# Varying a minibinder against a thioredoxin domain-containing protein

Our target was a thioredoxin domain-containing protein from Rhizobiaceae.

Target sequence: MQTELPVAFALTDHFGQQVNASSYAGKWMLVFFGFTNCRVVCPRNLGKLSEALDLVDPGIALNIQPLYITVDPARDTPEVMREFLENRFPRFRGLTGDEHEINLAKENFGVFARRVDEGDGQYQMPHTSLTYLLDPDGRYHSHWPSVLELTEIHDRIRDAVVGAELVT

Starting binder: MKLTPAEEFQKLRKTKKELQEFFDDLYDDDDDDYDPEDIMYDLELLENMFYIYQFLGDLSFDEVIELFKKSKQ

All structures and binding effects here were computed, and none was tested experimentally.

## The Arg114 edge and the second helix

We began with Tyr27Glu. The binder's Tyr27 had made a backbone hydrogen bond with the target's Arg114. Once glutamate was introduced, the predicted interaction weakened, so the start remained our working design. Glu27 did form a salt bridge with Arg114, but perhaps that exposed pairing could not replace an aromatic side chain.

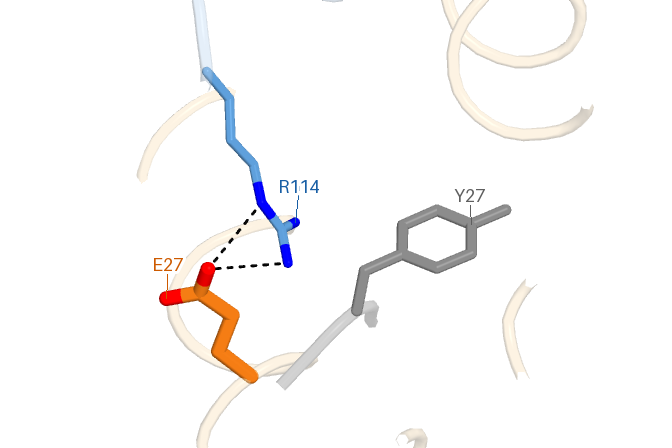
Tyr27Glu by Arg114, with the old binder laid onto the new pose (old side chain gray, new orange, target residues blue). These views use one predicted model apiece and draw its polar contacts as dashes; the discussion ignores those that don't recur across predictions.

Next came Pro36Val/Glu47Leu. Pro36 had rested on the target's Val116, Glu118 and Gln124, while Glu47 hydrogen-bonded to Thr128 and Ser129. The variant was predicted to lose affinity and was dropped. Val36 kept proline's partners, but Leu47 could only pack, making the lost hydrogen bonds a plausible cause.

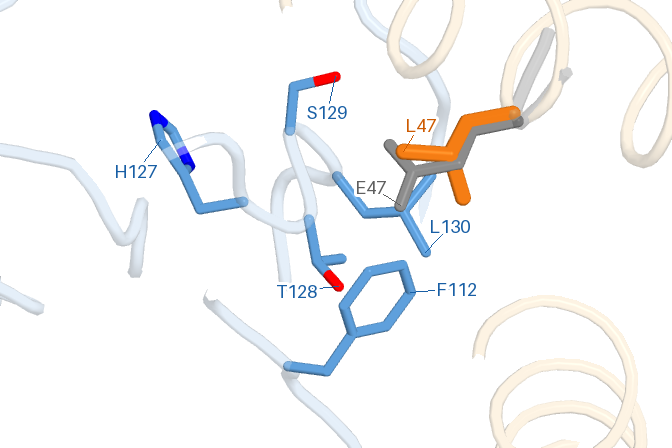
Glu47Leu among the target's Phe112 and His127 through Leu130.

Tyr51Asn replaced a ring that lay against the target's His143, Trp144 and Pro145 and hydrogen-bonded to Arg156. The predicted effect was much weaker binding, and we kept tyrosine. Asn51 touched Pro145 and bonded to His143, but seemed too short to cover the patch or reach Arg156.

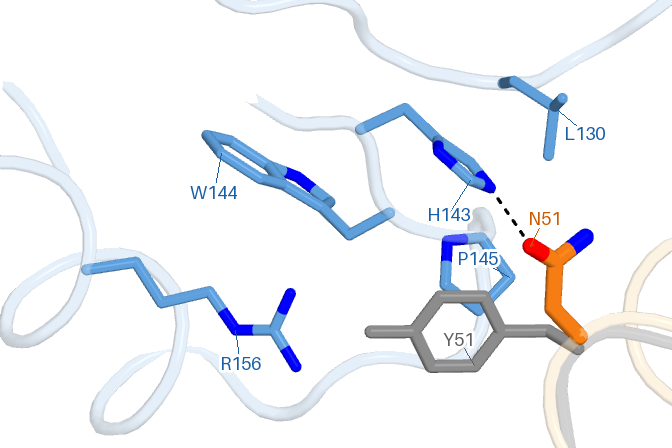
Tyr51Asn by the target's His143, Trp144, Pro145 and Arg156.

## The first helix and the charged rim

In Lys16Pro/Gln20Ile, the original lysine had contacted the target's Gly110 and Leu130, and the glutamine Phe112. Binding was expected to fall sharply below the working design's, so neither substitution stayed. Ile20 still met Phe112, whereas Pro16 only grazed the target. Proline lacks a backbone amide hydrogen and may have distorted the helix.

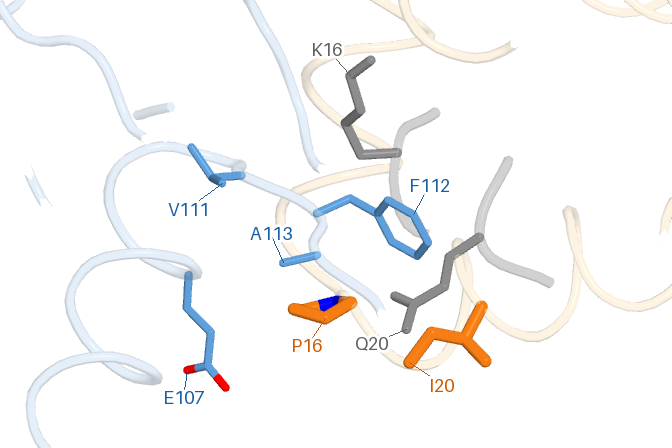
Lys16Pro/Gln20Ile near the target's Val111 and Phe112, with the old binder laid onto the new pose.

Leu12Gln/Asp24Ala/Glu37Arg altered a leucine nestled against the target's Tyr132 and His143, plus acids paired with Arg114 and Arg39, respectively. Following these substitutions, the modeled complex showed greatly impaired binding, and we discarded it. No reliable arrangement emerged. Lost hydrophobic packing or repulsion between arginines could each have contributed.

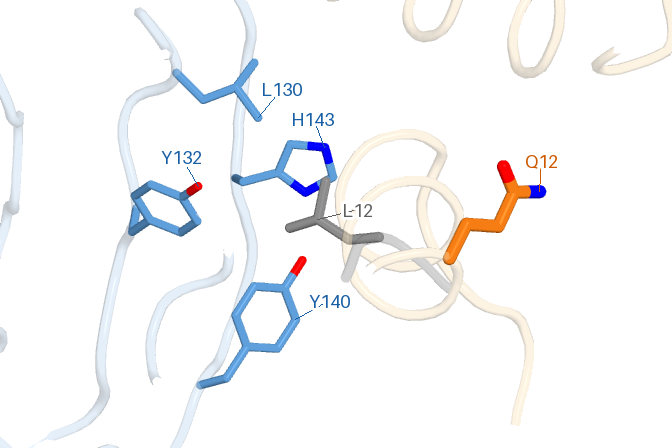
Leu12Gln by the target's Tyr132 and His143, with the variant laid onto the earlier pose.

Asp24Glu/Glu37Gln revisited the acids paired with those two target arginines. This variant was predicted to bind about as well as the working design, which we retained. Both new side chains merely brushed the target, suggesting that neither salt bridge was essential.

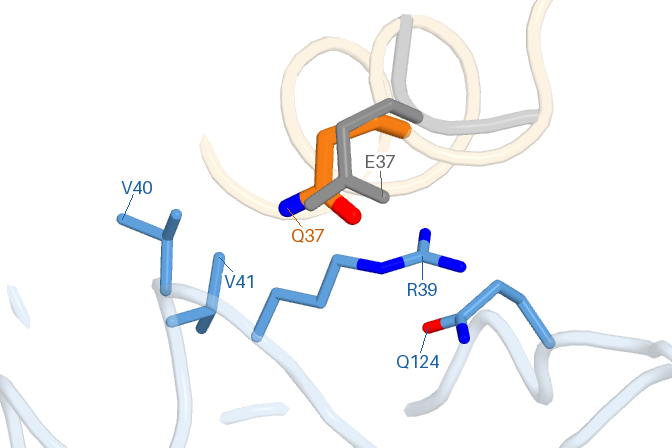
Glu37Gln near the target's Arg39, Val40 and Gln124.

Leu12Phe/Tyr51Asp changed two residues flanking the target's His143. Once both were introduced, the computed interaction weakened, and we set them aside. Phe12 added contact with Leu130, but Asp51, like asparagine earlier, lost Trp144 and Arg156. That pointed toward the missing tyrosine, although phenylalanine's share remained unknown.

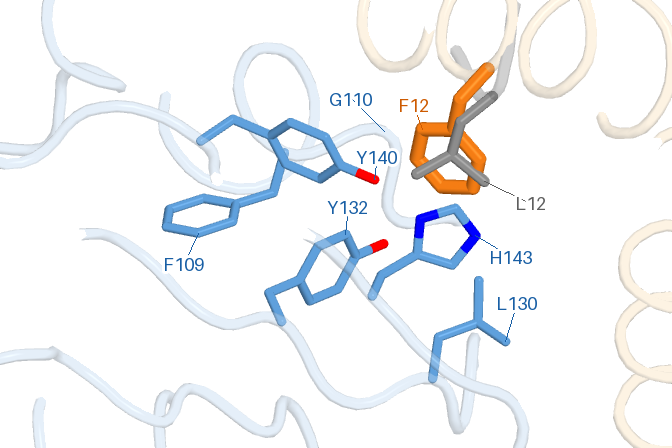
Leu12Phe among the target's Leu130, Tyr132 and His143.

Tyr27Phe returned to the residue whose backbone hydrogen bond involved the target's Arg114. The variant was predicted to keep the working design's affinity and was not adopted. Phe27 packed against Arg114 without that bond. Given the glutamate result, the ring apparently mattered more than its hydroxyl.

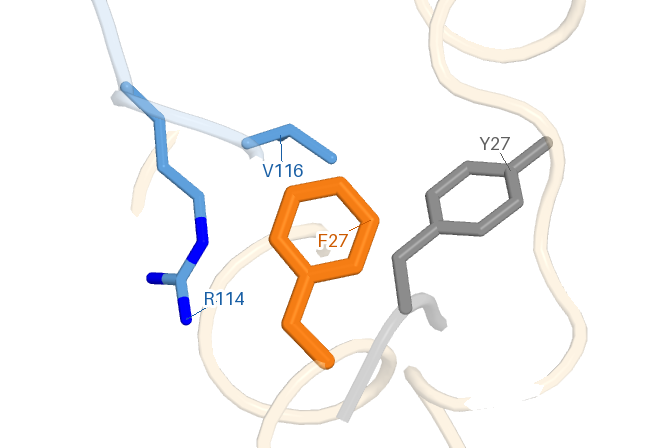
Tyr27Phe beside the target's Arg114 and Val116.

Then came Lys16Phe/Asp29Glu/Met40Lys. Lys16 had met the target's Gly110 and Leu130, Asp29 had paired with Arg114, and Met40 had lain against Val41, Pro126 and His127. The expected effect was far weaker binding, so we moved on without them. The variant found no dependable binding position. Burying a charge in methionine's place could have been costly, but this step did not isolate it.

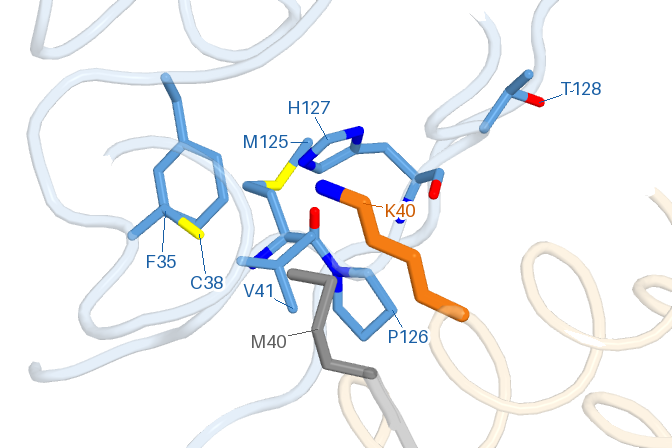
Met40Lys by the target's Val41, Pro126 and His127, with the variant laid onto the earlier pose.

Ala6Lys lengthened a residue touching the target's Glu4. Binding was expected to stay level, and the working design stood. Lys6 also reached Thr3 but formed no salt bridge, so this peripheral contact probably added little.

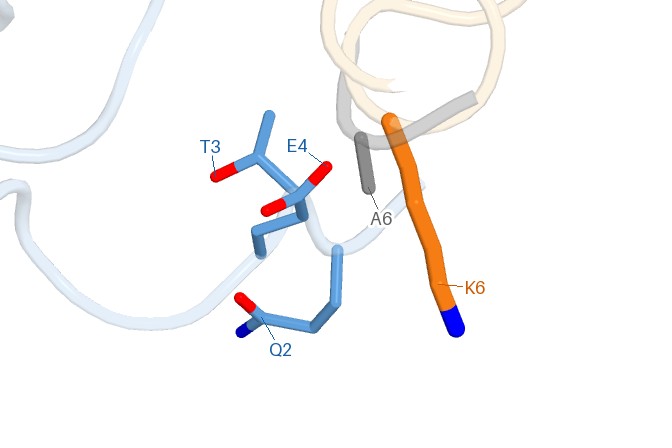
Ala6Lys beside the target's Gln2, Thr3 and Glu4.

## Around Val147, Phe112 and Pro126

Asn48Glu replaced a residue that touched the target's Val147 and hydrogen-bonded to it and Ser146. Following this substitution, the modeled complex showed improved binding and became the working design. Glu48 kept the Val147 contact but lost the hydrogen bonds, while the binder's Leu12 and Glu47 gained contact with the target's Leu130. A subtle repacking may have helped, though the contacts offered no clear explanation.

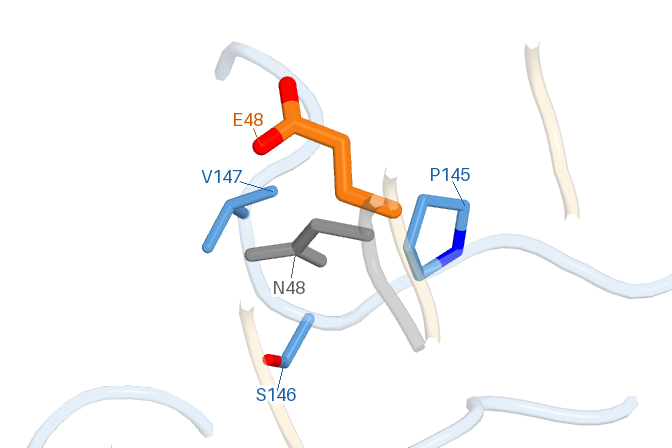
Asn48Glu by the target's Pro145, Ser146 and Val147.

Leu19Trp enlarged a side chain resting on the target's Phe112. The variant was expected to bind far less avidly than the working design, so leucine stayed. Trp19 still touched Phe112, but the binder's Gln20 no longer did, hinting that the bulky ring crowded the site.

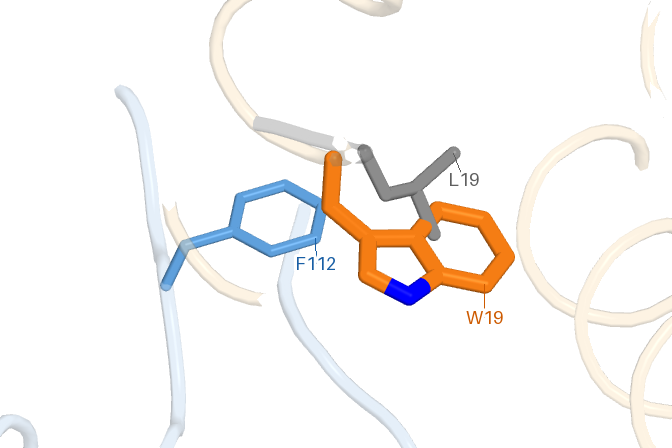
Leu19Trp against the target's Phe112.

Pro36Ala trimmed the residue lying on the target's Val116, Glu118 and Gln124. Once alanine was introduced, the predicted interaction persisted essentially unaltered, and we kept proline. Ala36 traded Glu118 for Pro126, so a small side chain seemed sufficient here.

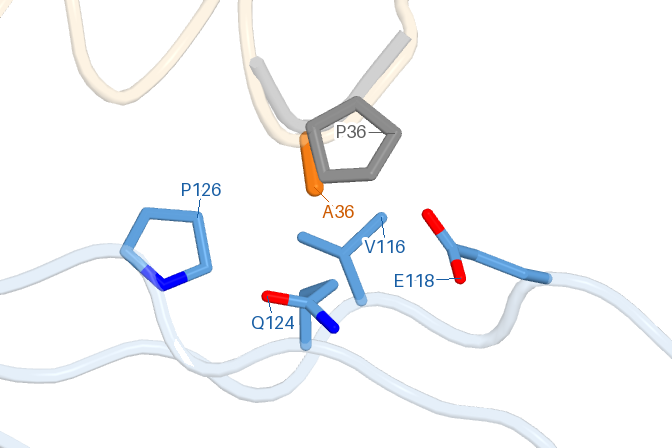
Pro36Ala among the target's Val116, Glu118, Gln124 and Pro126.

Leu43Ser changed a leucine tucked against the target's Phe112, Pro126 and His127. The variant was predicted to lose a great deal of affinity and was rejected. It yielded no convincing complex, presumably because small, polar serine left a gap in the hydrophobic center.

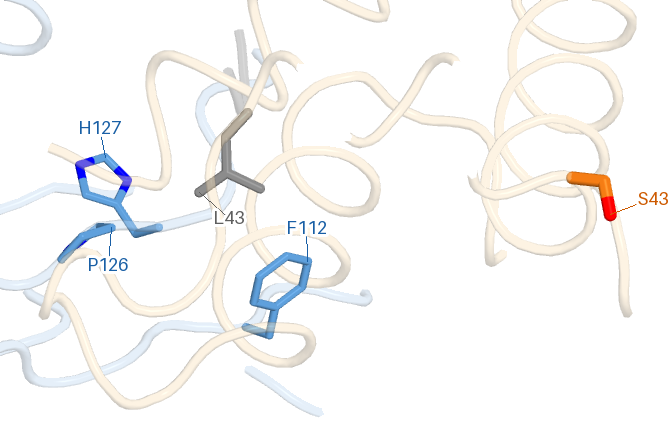
Leu43Ser by the target's Phe112, Pro126 and His127, with the variant laid onto the earlier pose.

## Along the Phe112 face and its edges

We turned to Lys16Met/Gln20Val. By now Lys16 contacted the target's Gly110, Phe112, Thr128 and Leu130, while Gln20 touched Phe112. The predicted effect was stronger binding, and both substitutions entered the working design. Met16 retained Gly110 and Leu130, and Val20 retained Phe112. With no contacts added, the pair may simply have suited this nonpolar surface better.

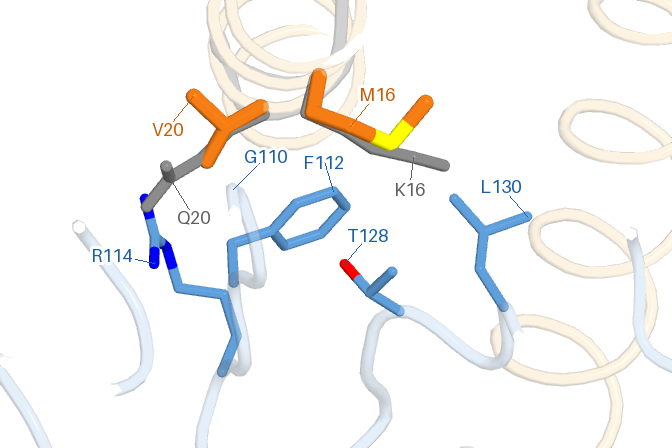
Lys16Met/Gln20Val near the target's Gly110, Phe112 and Leu130.

Glu8Met/Pro36Lys replaced a glutamate hydrogen-bonded to the target's Tyr140, along with the proline on Val116, Glu118 and Gln124. Binding was expected to decrease steeply, and the working design was left alone. The model could not place this variant with confidence. Either the missing hydrogen bond or lysine's length and charge might have been responsible.

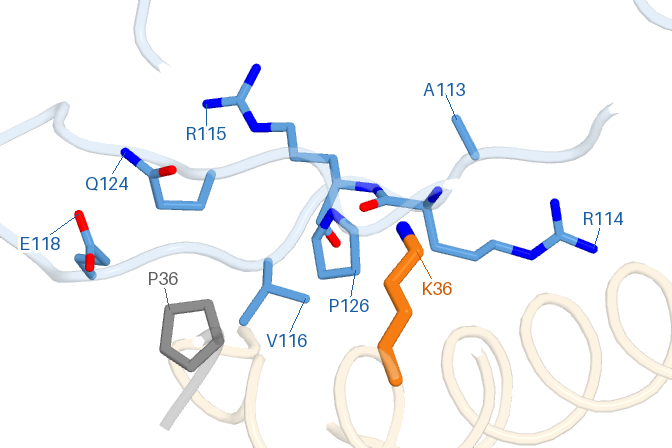
Pro36Lys near the target's Val116, Glu118 and Gln124, with the variant laid onto the earlier pose.

In Val20Lys/Asp24Trp/Ile52Arg, the valine had touched the target's Phe112, the aspartate had paired with Arg114, and the isoleucine had made no lasting contact. Following these substitutions, the modeled complex showed improved binding, and we kept all three. Lys20 stayed on Phe112, Arg52 skimmed Leu148, and Trp24 spread across Phe112, Ala113, Arg114 and Pro126. The binder's Met16 also reached the target's Phe112 and Thr128. Tryptophan's broad packing was an appealing explanation, but it was never tried alone.

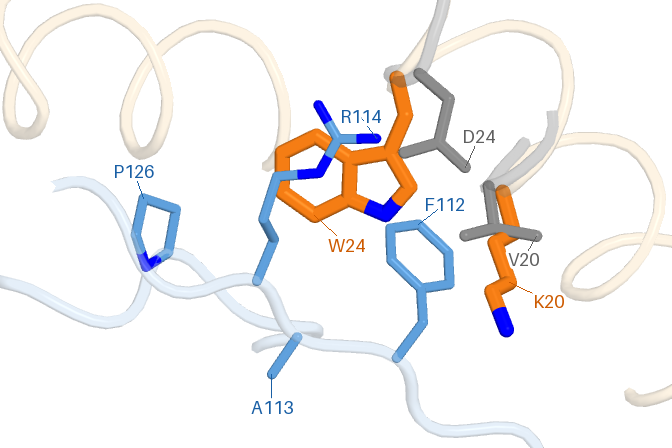
Asp24Trp and Val20Lys by the target's Phe112, Ala113, Arg114 and Pro126.

## What the target favored

That design was the best overall, predicted to bind far better than the start through a confidently modeled interface. It carried Lys16Met/Gln20Lys/Asp24Trp/Asn48Glu/Ile52Arg.

Final binder: MKLTPAEEFQKLRKTMKELKEFFWDLYDDDDDDYDPEDIMYDLELLEEMFYRYQFLGDLSFDEVIELFKKSKQ

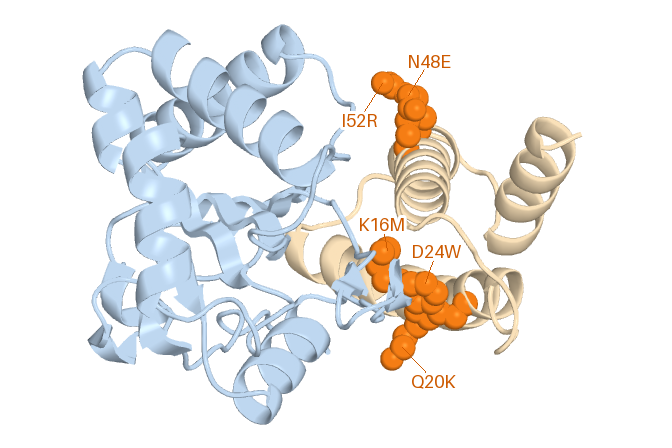
The final complex, with the target pale blue, the binder pale orange and side chains differing from the start as orange spheres.

So what did the predictions favor? Above all, they favored well-fitted hydrophobic side chains around the target's Phe112 and Pro126. The binder's Leu19 and Leu43 had the clearest support, with Met16, Trp24 and Met40 completing that surface. Around the target's His143, they favored the binder's Tyr51, which combined broad packing with a hydrogen bond to Arg156, and the best design kept Leu12 alongside it.

Among the binder's polar positions, glutamate was preferred to asparagine at 48, and Glu8 and Glu47 looked worth preserving for their hydrogen bonds, although each was changed only in combination. An aromatic ring suited position 27, and proline or alanine suited 36. Position 6 and the salt bridges from 24 and 37 appeared forgiving.

The predictions argued against extra bulk at 19, short polar residues at 43 or 51, and glutamate at 27. More tentatively, since these came with other substitutions, they discouraged glutamine at 12, proline or phenylalanine at 16, and lysine at 36 or 40.